A binder for this site has to cover a stretch of aromatic and aliphatic side chains while accommodating the charged and amide groups scattered among them. Burying nonpolar surface is generally favorable, but burying a polar group costs water contacts that must be replaced. The target is a bacterial NusB/RsmB/TIM44 domain-containing protein, and the binder is a 94-residue minibinder that meets it mainly through helices 1 and 4. All structures here are models, and every verdict on binding comes from computation rather than measurement.

Target sequence: MNVKQRINARKVILSYIYQYCFFNNLQSQDLVAVESLFIGNIFKTDNERFDTAKKDYLKDIKAYLKGPETEEDLLAFVDLFFNERDKEDIDFDYMAKIGLTFVKHIPEITDKVNALTESFKFDQMDTIDQALFILGYTERIELETPKEILINEMIELAKRYSDDGSPKLLNGIMHKIVNNIS

Starting binder, the first parent sequence: DEDIEEEYTFLTESLKSIVIELAGFDDDDVEALDKVEKKVLSKKKITRKDIRKLVKEGFDDLDSEKKEIITLFYRIVVAFKFRYRIAKDVSDDD

Here is the predicted structure of the unmutated complex.
């Protein structure tokens, strides 16, 4: 395993965590609206390819609502987007350690972030920032990544995928969370 | 690869046609939607608040319910484009 394989794995599992957060945050009227867009109007299109794609997309939504239960669920996600050569550049053992555990850590990271903020709460954060906190906290708990490396990698992901303010937010809050785990 | 990009594009254009029917858009509304879409898709990083602002600016007299549907549609499009962006980042030599 090399550093590139680990960096790629963080990106890939971040996208899974992001989708999980996105669809689980829609547990209200918005989820009904998403289902109406995909199910309620399927017969209004005469394109069979579109109907197949809608069914596959709906399967994805249901899988994201549950989160991955097995390594096969994570492999299925990877198989959708990566050929065999690209898969060799992804640290799957890392993905499994994060992917099979991040859901159970969400209540605790939510409470820790909420304890450190006054003006906003975790459920009010942009979905990508929620995913970054979940990823960073989960890796801190489940792996032996040195604290400074972990925080720096989360900041780099925020710079690449999130808002201009997010690296500063992560740096301030993640340091406190990571350094105060007993 | 190109097959994933084609499938993403096909799905998003098909969902757009459903949104157009659901909202009851005429040709002027579709033209306004295309302008909003260009602004949404031109950004590398875009938030829920950004999308809502662009929809509000693009449609002066549209019902708030229809604006919410359009906002939700483009949130979904952006969310799934994120998967494509990750796949490309991993596949490319970077």
């Amino acid at each position: 395993m090399n550093v590139k394989q680990r960096i790629n794995a963080r990106k890939v599992i971040l996208s899974y965590i992001y989708q999980y957060c996105f669809f689980n945050n829609l547990q209200s009227q918005d989820l009904v609206a998403v289902e109406s867009l995909f199910i309620g109007n399927i017969f209004k299109t005469d394109n069979e390819r579109f109907d197949t794609a809608k069914k596959d997309y709906l399967k994805d939504i249901k899988a994201y609502l549950k989160g991955p239960e097995t390594e096969e669920d994570l492999l299925a996600f990877v198989d959708l987007f990566f050929n065999e050569r690209d898969k060799e550049d992804i640290d799957f053992d890392y993905m499994a350690k994060i992917g099979l555990t991040f859901v159970k850590h969400i209540p605790e990271i939510t409470d820790k972030v909420n304890a450190l903020t006054e003006s906003f709460k975790f459920d009010q954060m942009d979905t990508i920032d929620q995913a970054l906190f979940i990823l960073g906290y989960t890796e801190r708990i489940e792996l032996e990544t040195p604290k400074e490396i972990l925080i720096n990698e989360m900041i780099e992901l925020a710079k690449r995928y999130s808002d201009d303010g997010s690296p500063k937010l992560l740096n301030g809050i993640m340091h406190k969370i990571v350094n105060n785990i007993s | 690869d190109e097959d994933i990009e084609e499938e993403y594009t096909f799905l998003t254009e098909s969902l757009k046609s459903i949104v157009i029917e659901l909202a009851g858009f005429d040709d002027d509304d579709v033209e306004a939607l295309d302008k909003v879409e260009k602004k949404v898709l031109s950004k590398k990083k875009i938030t829920r608040k950004d999308i809502r602002k662009l929809v509000k600016e693009g449609f002066d007299d549209l019902d708030s319910e229809k604006k919410e549907i359009i906002t939700l549609f483009y949130r979904i499009v952006v969310a799934f484009k994120f998967r494509y962006r990750i796949a490309k980042d991993v596949s490319d030599d970077d």

## Mutant 1: E6M

E6M leaves predicted affinity about the same. The binder's Glu6, in helix 1, only grazes target Arg49, and methionine finds no lasting partner. Added hydrophobicity seems to offer little with nothing to cover, and the parent sequence stays.

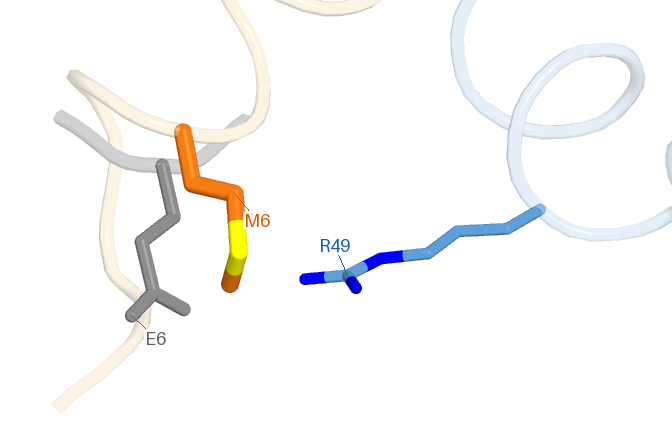
E6M beside target Arg49, with the old side chain in gray, the new one in orange and the target in blue. Dashes in these pictures mark polar contacts in a single prediction; the discussion ignores those that don't recur across predictions.

## Mutant 2: S14I/L72K

S14I/L72K underperforms in silico and is dropped. In helix 1, isoleucine keeps serine's contact with target Phe50 and adds Lys54. In helix 4, lysine trades leucine's packing against target Ala33 and Val34 for a salt bridge to Asp30. An exposed ion pair may be poor compensation for nonpolar contact, but neither substitution is tested alone.

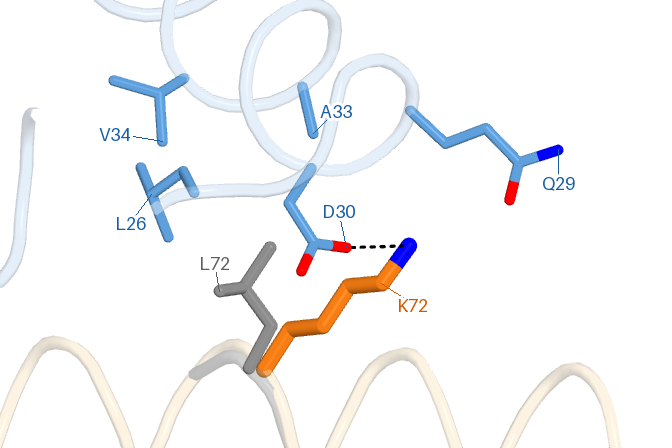
L72K with target Asp30, Ala33 and Val34.

## Mutant 3: A87F

With A87F, predicted affinity holds steady, so the parent sequence is retained. Alanine in helix 4 already touches target Phe81 and Phe82, and the ring extends this to Phe77. Meanwhile binder Ile76 loses target Val34 and binder Phe82 loses target Ser15, which may cancel the gain.

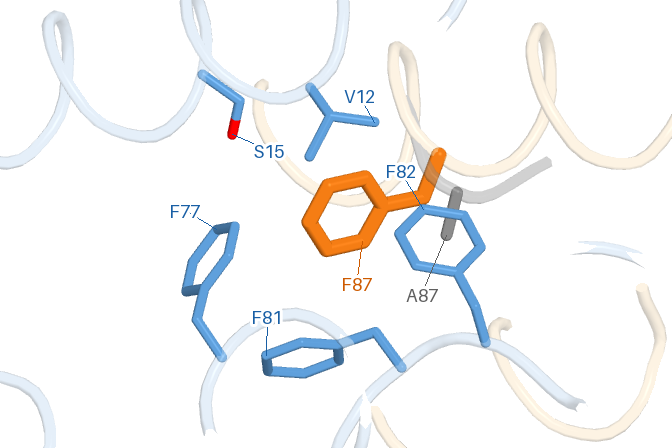
A87F among target Phe77, Phe81 and Phe82.

## Mutant 4: K45S

K45S is predicted to stabilize the complex and becomes the parent sequence. The binder's loop lysine hydrogen-bonds to the backbone of target Lys159 and Ser162, whereas serine keeps only the packing against Ser162. Far away, binder Asp94 gains a salt bridge to target Arg85 but also approaches the like-charged Asp89. A short side chain may let the loop settle more easily, though the local contacts do not explain the improvement.

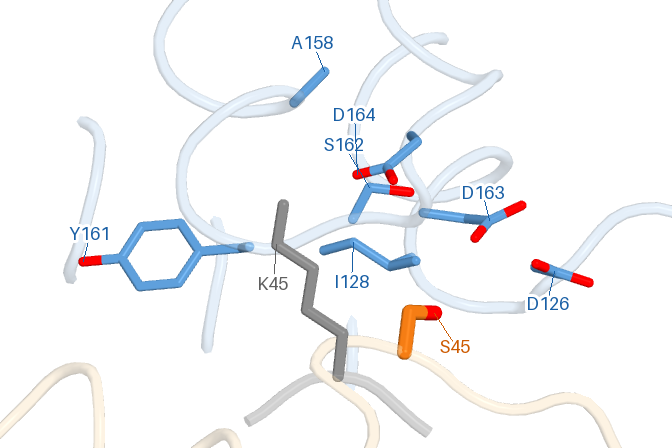
K45S near target Asp126, Ser162 and Asp163.

## Mutant 5: I4V/D93E

I4V/D93E performs on a par with the parent sequence in silico and is set aside. Valine in helix 1 touches target Phe81, as isoleucine does in this comparison. At the end of helix 4, aspartate's backbone hydrogen bond to target Lys4 and salt bridge to Lys11 give way to a glutamate that pairs with Lys4 but lies near Asp89. This looks like an even exchange.

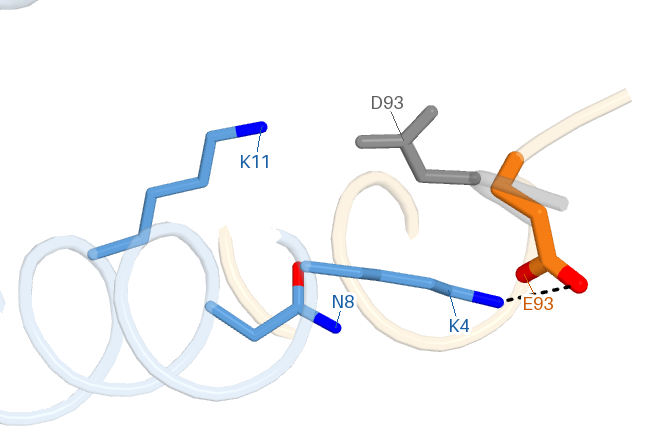
D93E with target Lys4, Asn8 and Lys11.

## Mutant 6: I76P

Predicted affinity decreases sharply with I76P, which is discarded. Binder Ile76 rests on target Phe22 and Val34 from within helix 4. The mutant yields no reliable docked arrangement, so its contacts cannot be read. Proline lacks the amide hydrogen that a helix needs, and probably distorts this one as well as removing isoleucine's packing.

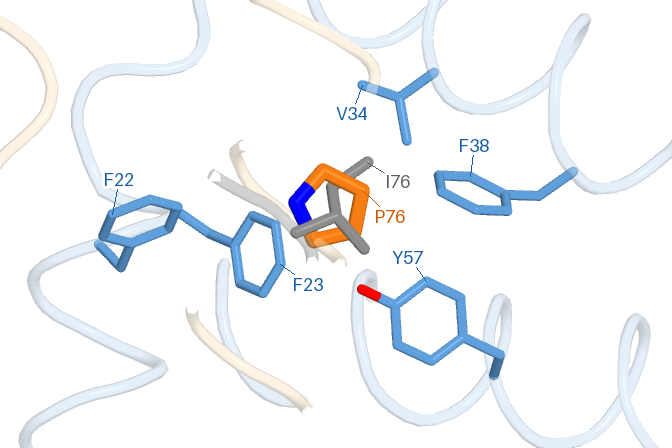
I76P near target Phe22, Val34 and Phe38.

## Mutant 7: L22N

L22N is expected neither to help nor to hurt, and is not kept. Binder Leu22, in helix 1, just brushes target Leu37, and asparagine makes no persistent contact. Such marginal packing apparently contributes little.

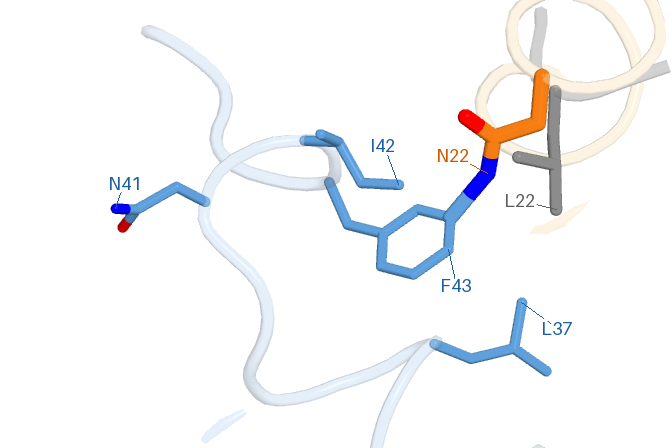
L22N near target Leu37, Asn41 and Ile42.

## Mutant 8: D1R

The charge reversal D1R makes no appreciable difference to predicted affinity. Neither side chain engages the target consistently from the binder's N-terminus, which probably leaves the charge to the solvent. The parent sequence still carries only K45S.

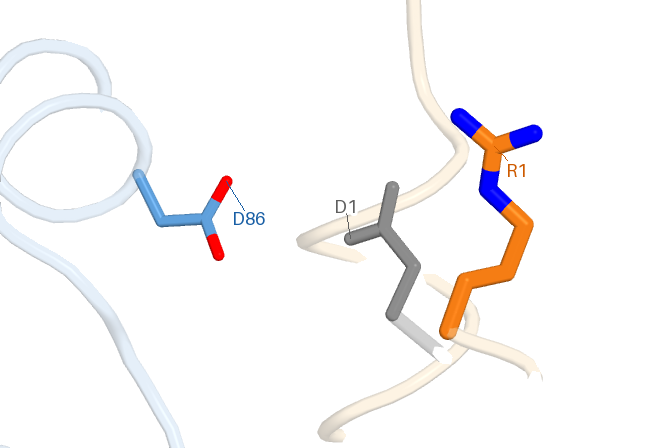
D1R with target Asp86.

## Mutant 9: S17E/A79F

S17E/A79F outperforms the parent sequence in silico, and both substitutions are carried forward. Position 17, in helix 1, has no stable target contact as serine or glutamate. In helix 4, Ala79 touches target Phe22 and makes a backbone hydrogen bond to Gln19, while phenylalanine lies against Tyr18, Gln19, Phe22 and Phe23. Filling this aromatic pocket is a plausible source of the gain, but the pair is not separated. Helix 1 contacts also change, with binder Glu7 reaching target Phe50 and Lys54, and binder Leu11 reaching target Ile42.

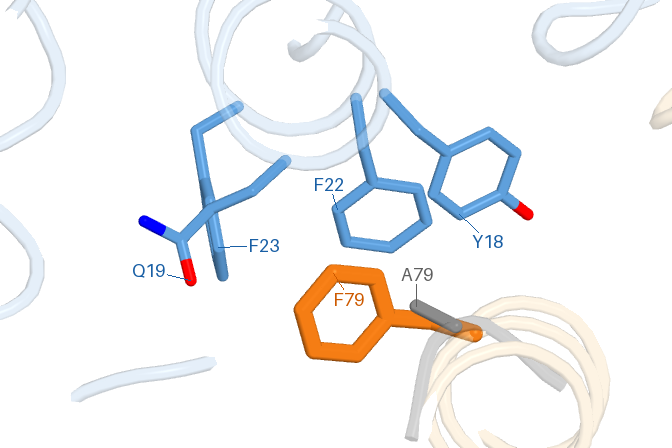
A79F with target Tyr18, Gln19, Phe22 and Phe23.

## Mutant 10: L11R

L11R is expected to hurt binding, so leucine stays. In helix 1, it nestles against target Ile42 and Phe50. Arginine gives up both and makes a backbone hydrogen bond with target Tyr57, while the salt bridge from binder Glu7 to target Lys54 disappears. A charged side chain seems ill suited to this greasy patch.

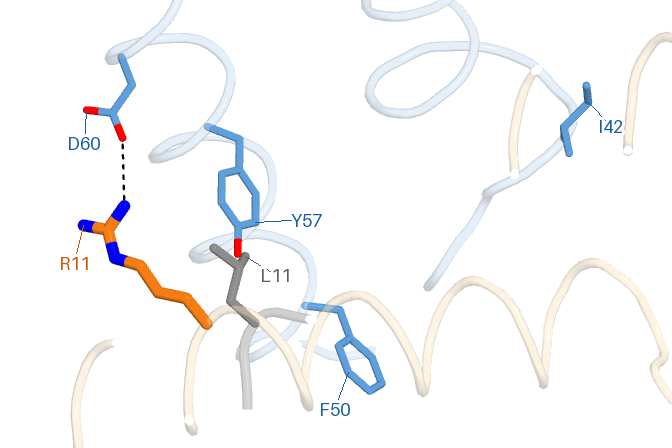
L11R with target Ile42, Phe50 and Tyr57.

## Mutant 11: D92S

Predicted affinity is essentially unmoved by D92S, and the parent sequence stands. Although it lies near the end of the binder's helix 4, neither aspartate nor serine holds a contact with the target, so removing the charge presumably changes little.

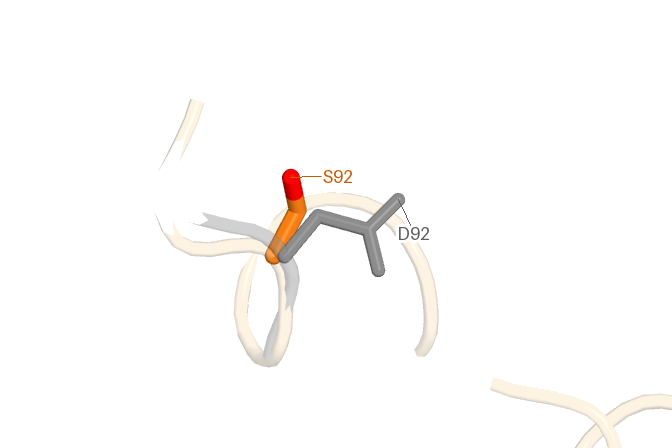
D92S, with no target residue close enough to draw.

## Mutant 12: D93S

Predicted affinity increases with D93S, which joins the parent sequence. By this stage binder Asp93 only skims target Lys4. Serine hydrogen-bonds to target Asn8, and the neighboring binder Asp94 picks up a salt bridge to Lys4. A small neutral hydroxyl may fit here better than a carboxylate, consistent with the lack of gain when glutamate accompanies I4V.

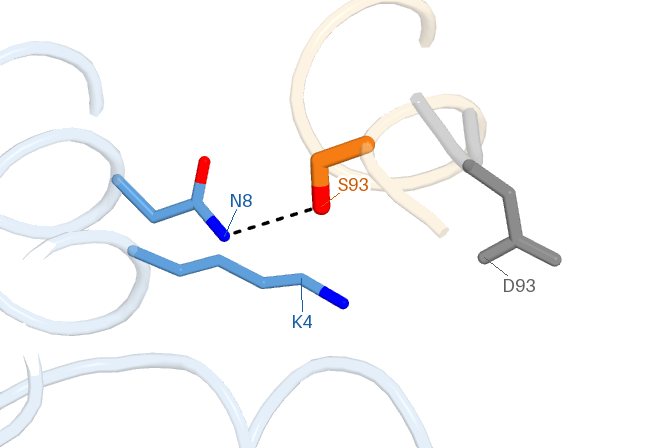
D93S with target Lys4 and Asn8.

## Mutant 13: F79Y

F79Y is predicted to destabilize the complex and is not adopted. Tyrosine preserves the ring's packing on target Tyr18, Gln19, Phe22 and Phe23, and even adds a hydrogen bond to Gln19. That bond may not repay the cost of stripping water from the hydroxyl. Helix 1 also loses contacts, including that of binder Leu11 with target Phe50, so the cause need not be local.

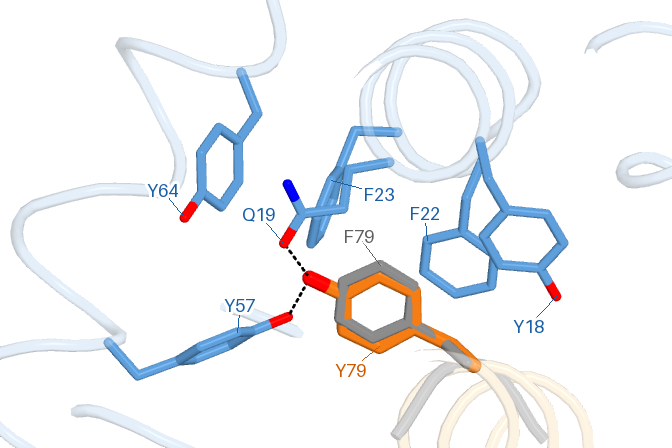
F79Y with target Tyr18, Gln19, Phe22 and Phe23.

## Mutant 14: I4L/E7Y

I4L/E7Y underperforms by a wide margin in silico, and the parent sequence is unchanged. In helix 1, leucine reaches target Phe81, which Ile4 no longer touches steadily. Tyrosine forfeits Glu7's packing on target Phe50 and salt bridge to Lys54, and scarcely meets Ala53. Binder Leu11 also leaves target Phe50. Disruption around that ring is a likely cause, although blame cannot be assigned to either substitution alone.

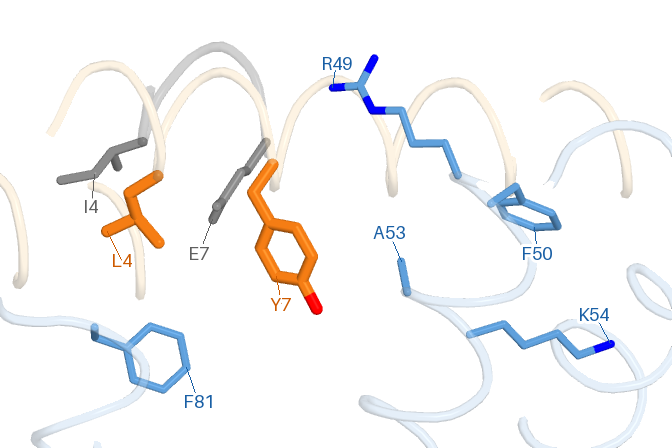
I4L/E7Y with target Phe50, Ala53, Lys54 and Phe81.

## Mutant 15: R83M

R83M matches the parent sequence in silico and is not carried forward. In helix 4, arginine hydrogen-bonds to target Gln19 and leans on Phe81. Methionine loses the bond but packs against Ser15, Phe77 and Phe81. Extra packing seems to make up for the lost polar contact.

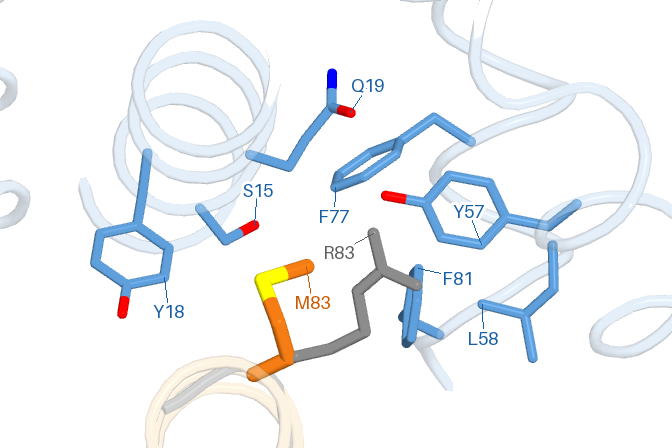
R83M with target Ser15, Gln19, Phe77 and Phe81.

## Mutant 16: L22H

L22H has no clear effect on predicted affinity, and leucine is retained. Histidine, like leucine, sits at the fringe of target Leu37. Together with the asparagine result, this suggests a tolerant position at the interface edge.

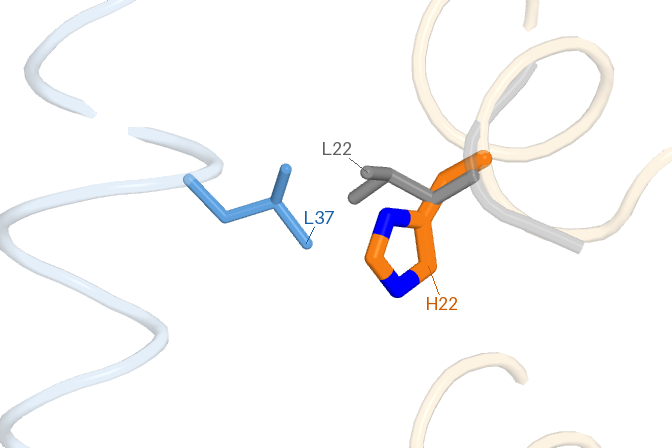
L22H beside target Leu37.

## What the target wants

The best design carries S17E/K45S/A79F/D93S. It far outperforms the starting binder in silico, and its interface is modelled with confidence.

Final binder: DEDIEEEYTFLTESLKEIVIELAGFDDDDVEALDKVEKKVLSKKSITRKDIRKLVKEGFDDLDSEKKEIITLFYRIVVFFKFRYRIAKDVSDSD

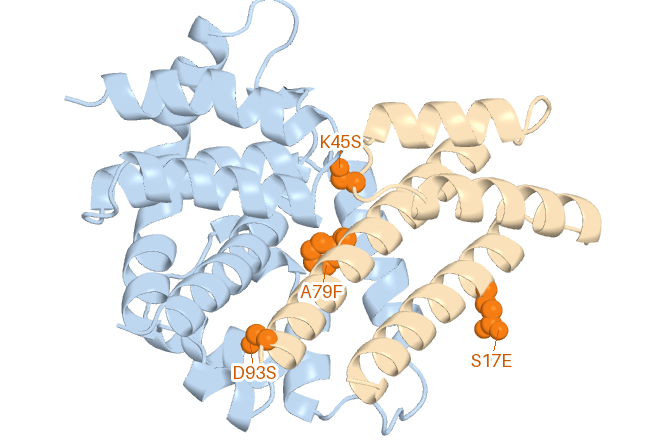
The final complex, with the target in pale blue, the binder in pale orange and the side chains that differ from the start as orange spheres.

The predictions favor an unbroken helix 4 with a nonpolar face. Binder Leu72 and Ile76 cover target Val34, and binder Phe79 fills the pocket of target Tyr18, Phe22 and Phe23. Binder Phe82 and Ile86, never varied, pack around target Ser15 and Tyr161. Position 83 accepts arginine or methionine, and position 87 gains nothing from a ring. On helix 1, the models favor hydrophobic Leu11 against target Ile42 and Phe50, with binder Glu7 alongside pairing with target Lys54.

At the edges, small polar side chains are preferred: binder Ser45 by the target's Ser162 loop, and binder Ser93 by target Asn8. Binder positions 1, 6, 22 and 92 appear indifferent to the changes tried. The predictions argue against proline at 76, arginine at 11 and a ring hydroxyl at 79, and less directly against lysine at 72 and tyrosine at 7. A new hydrogen bond or salt bridge is not enough by itself, especially when it displaces nonpolar packing.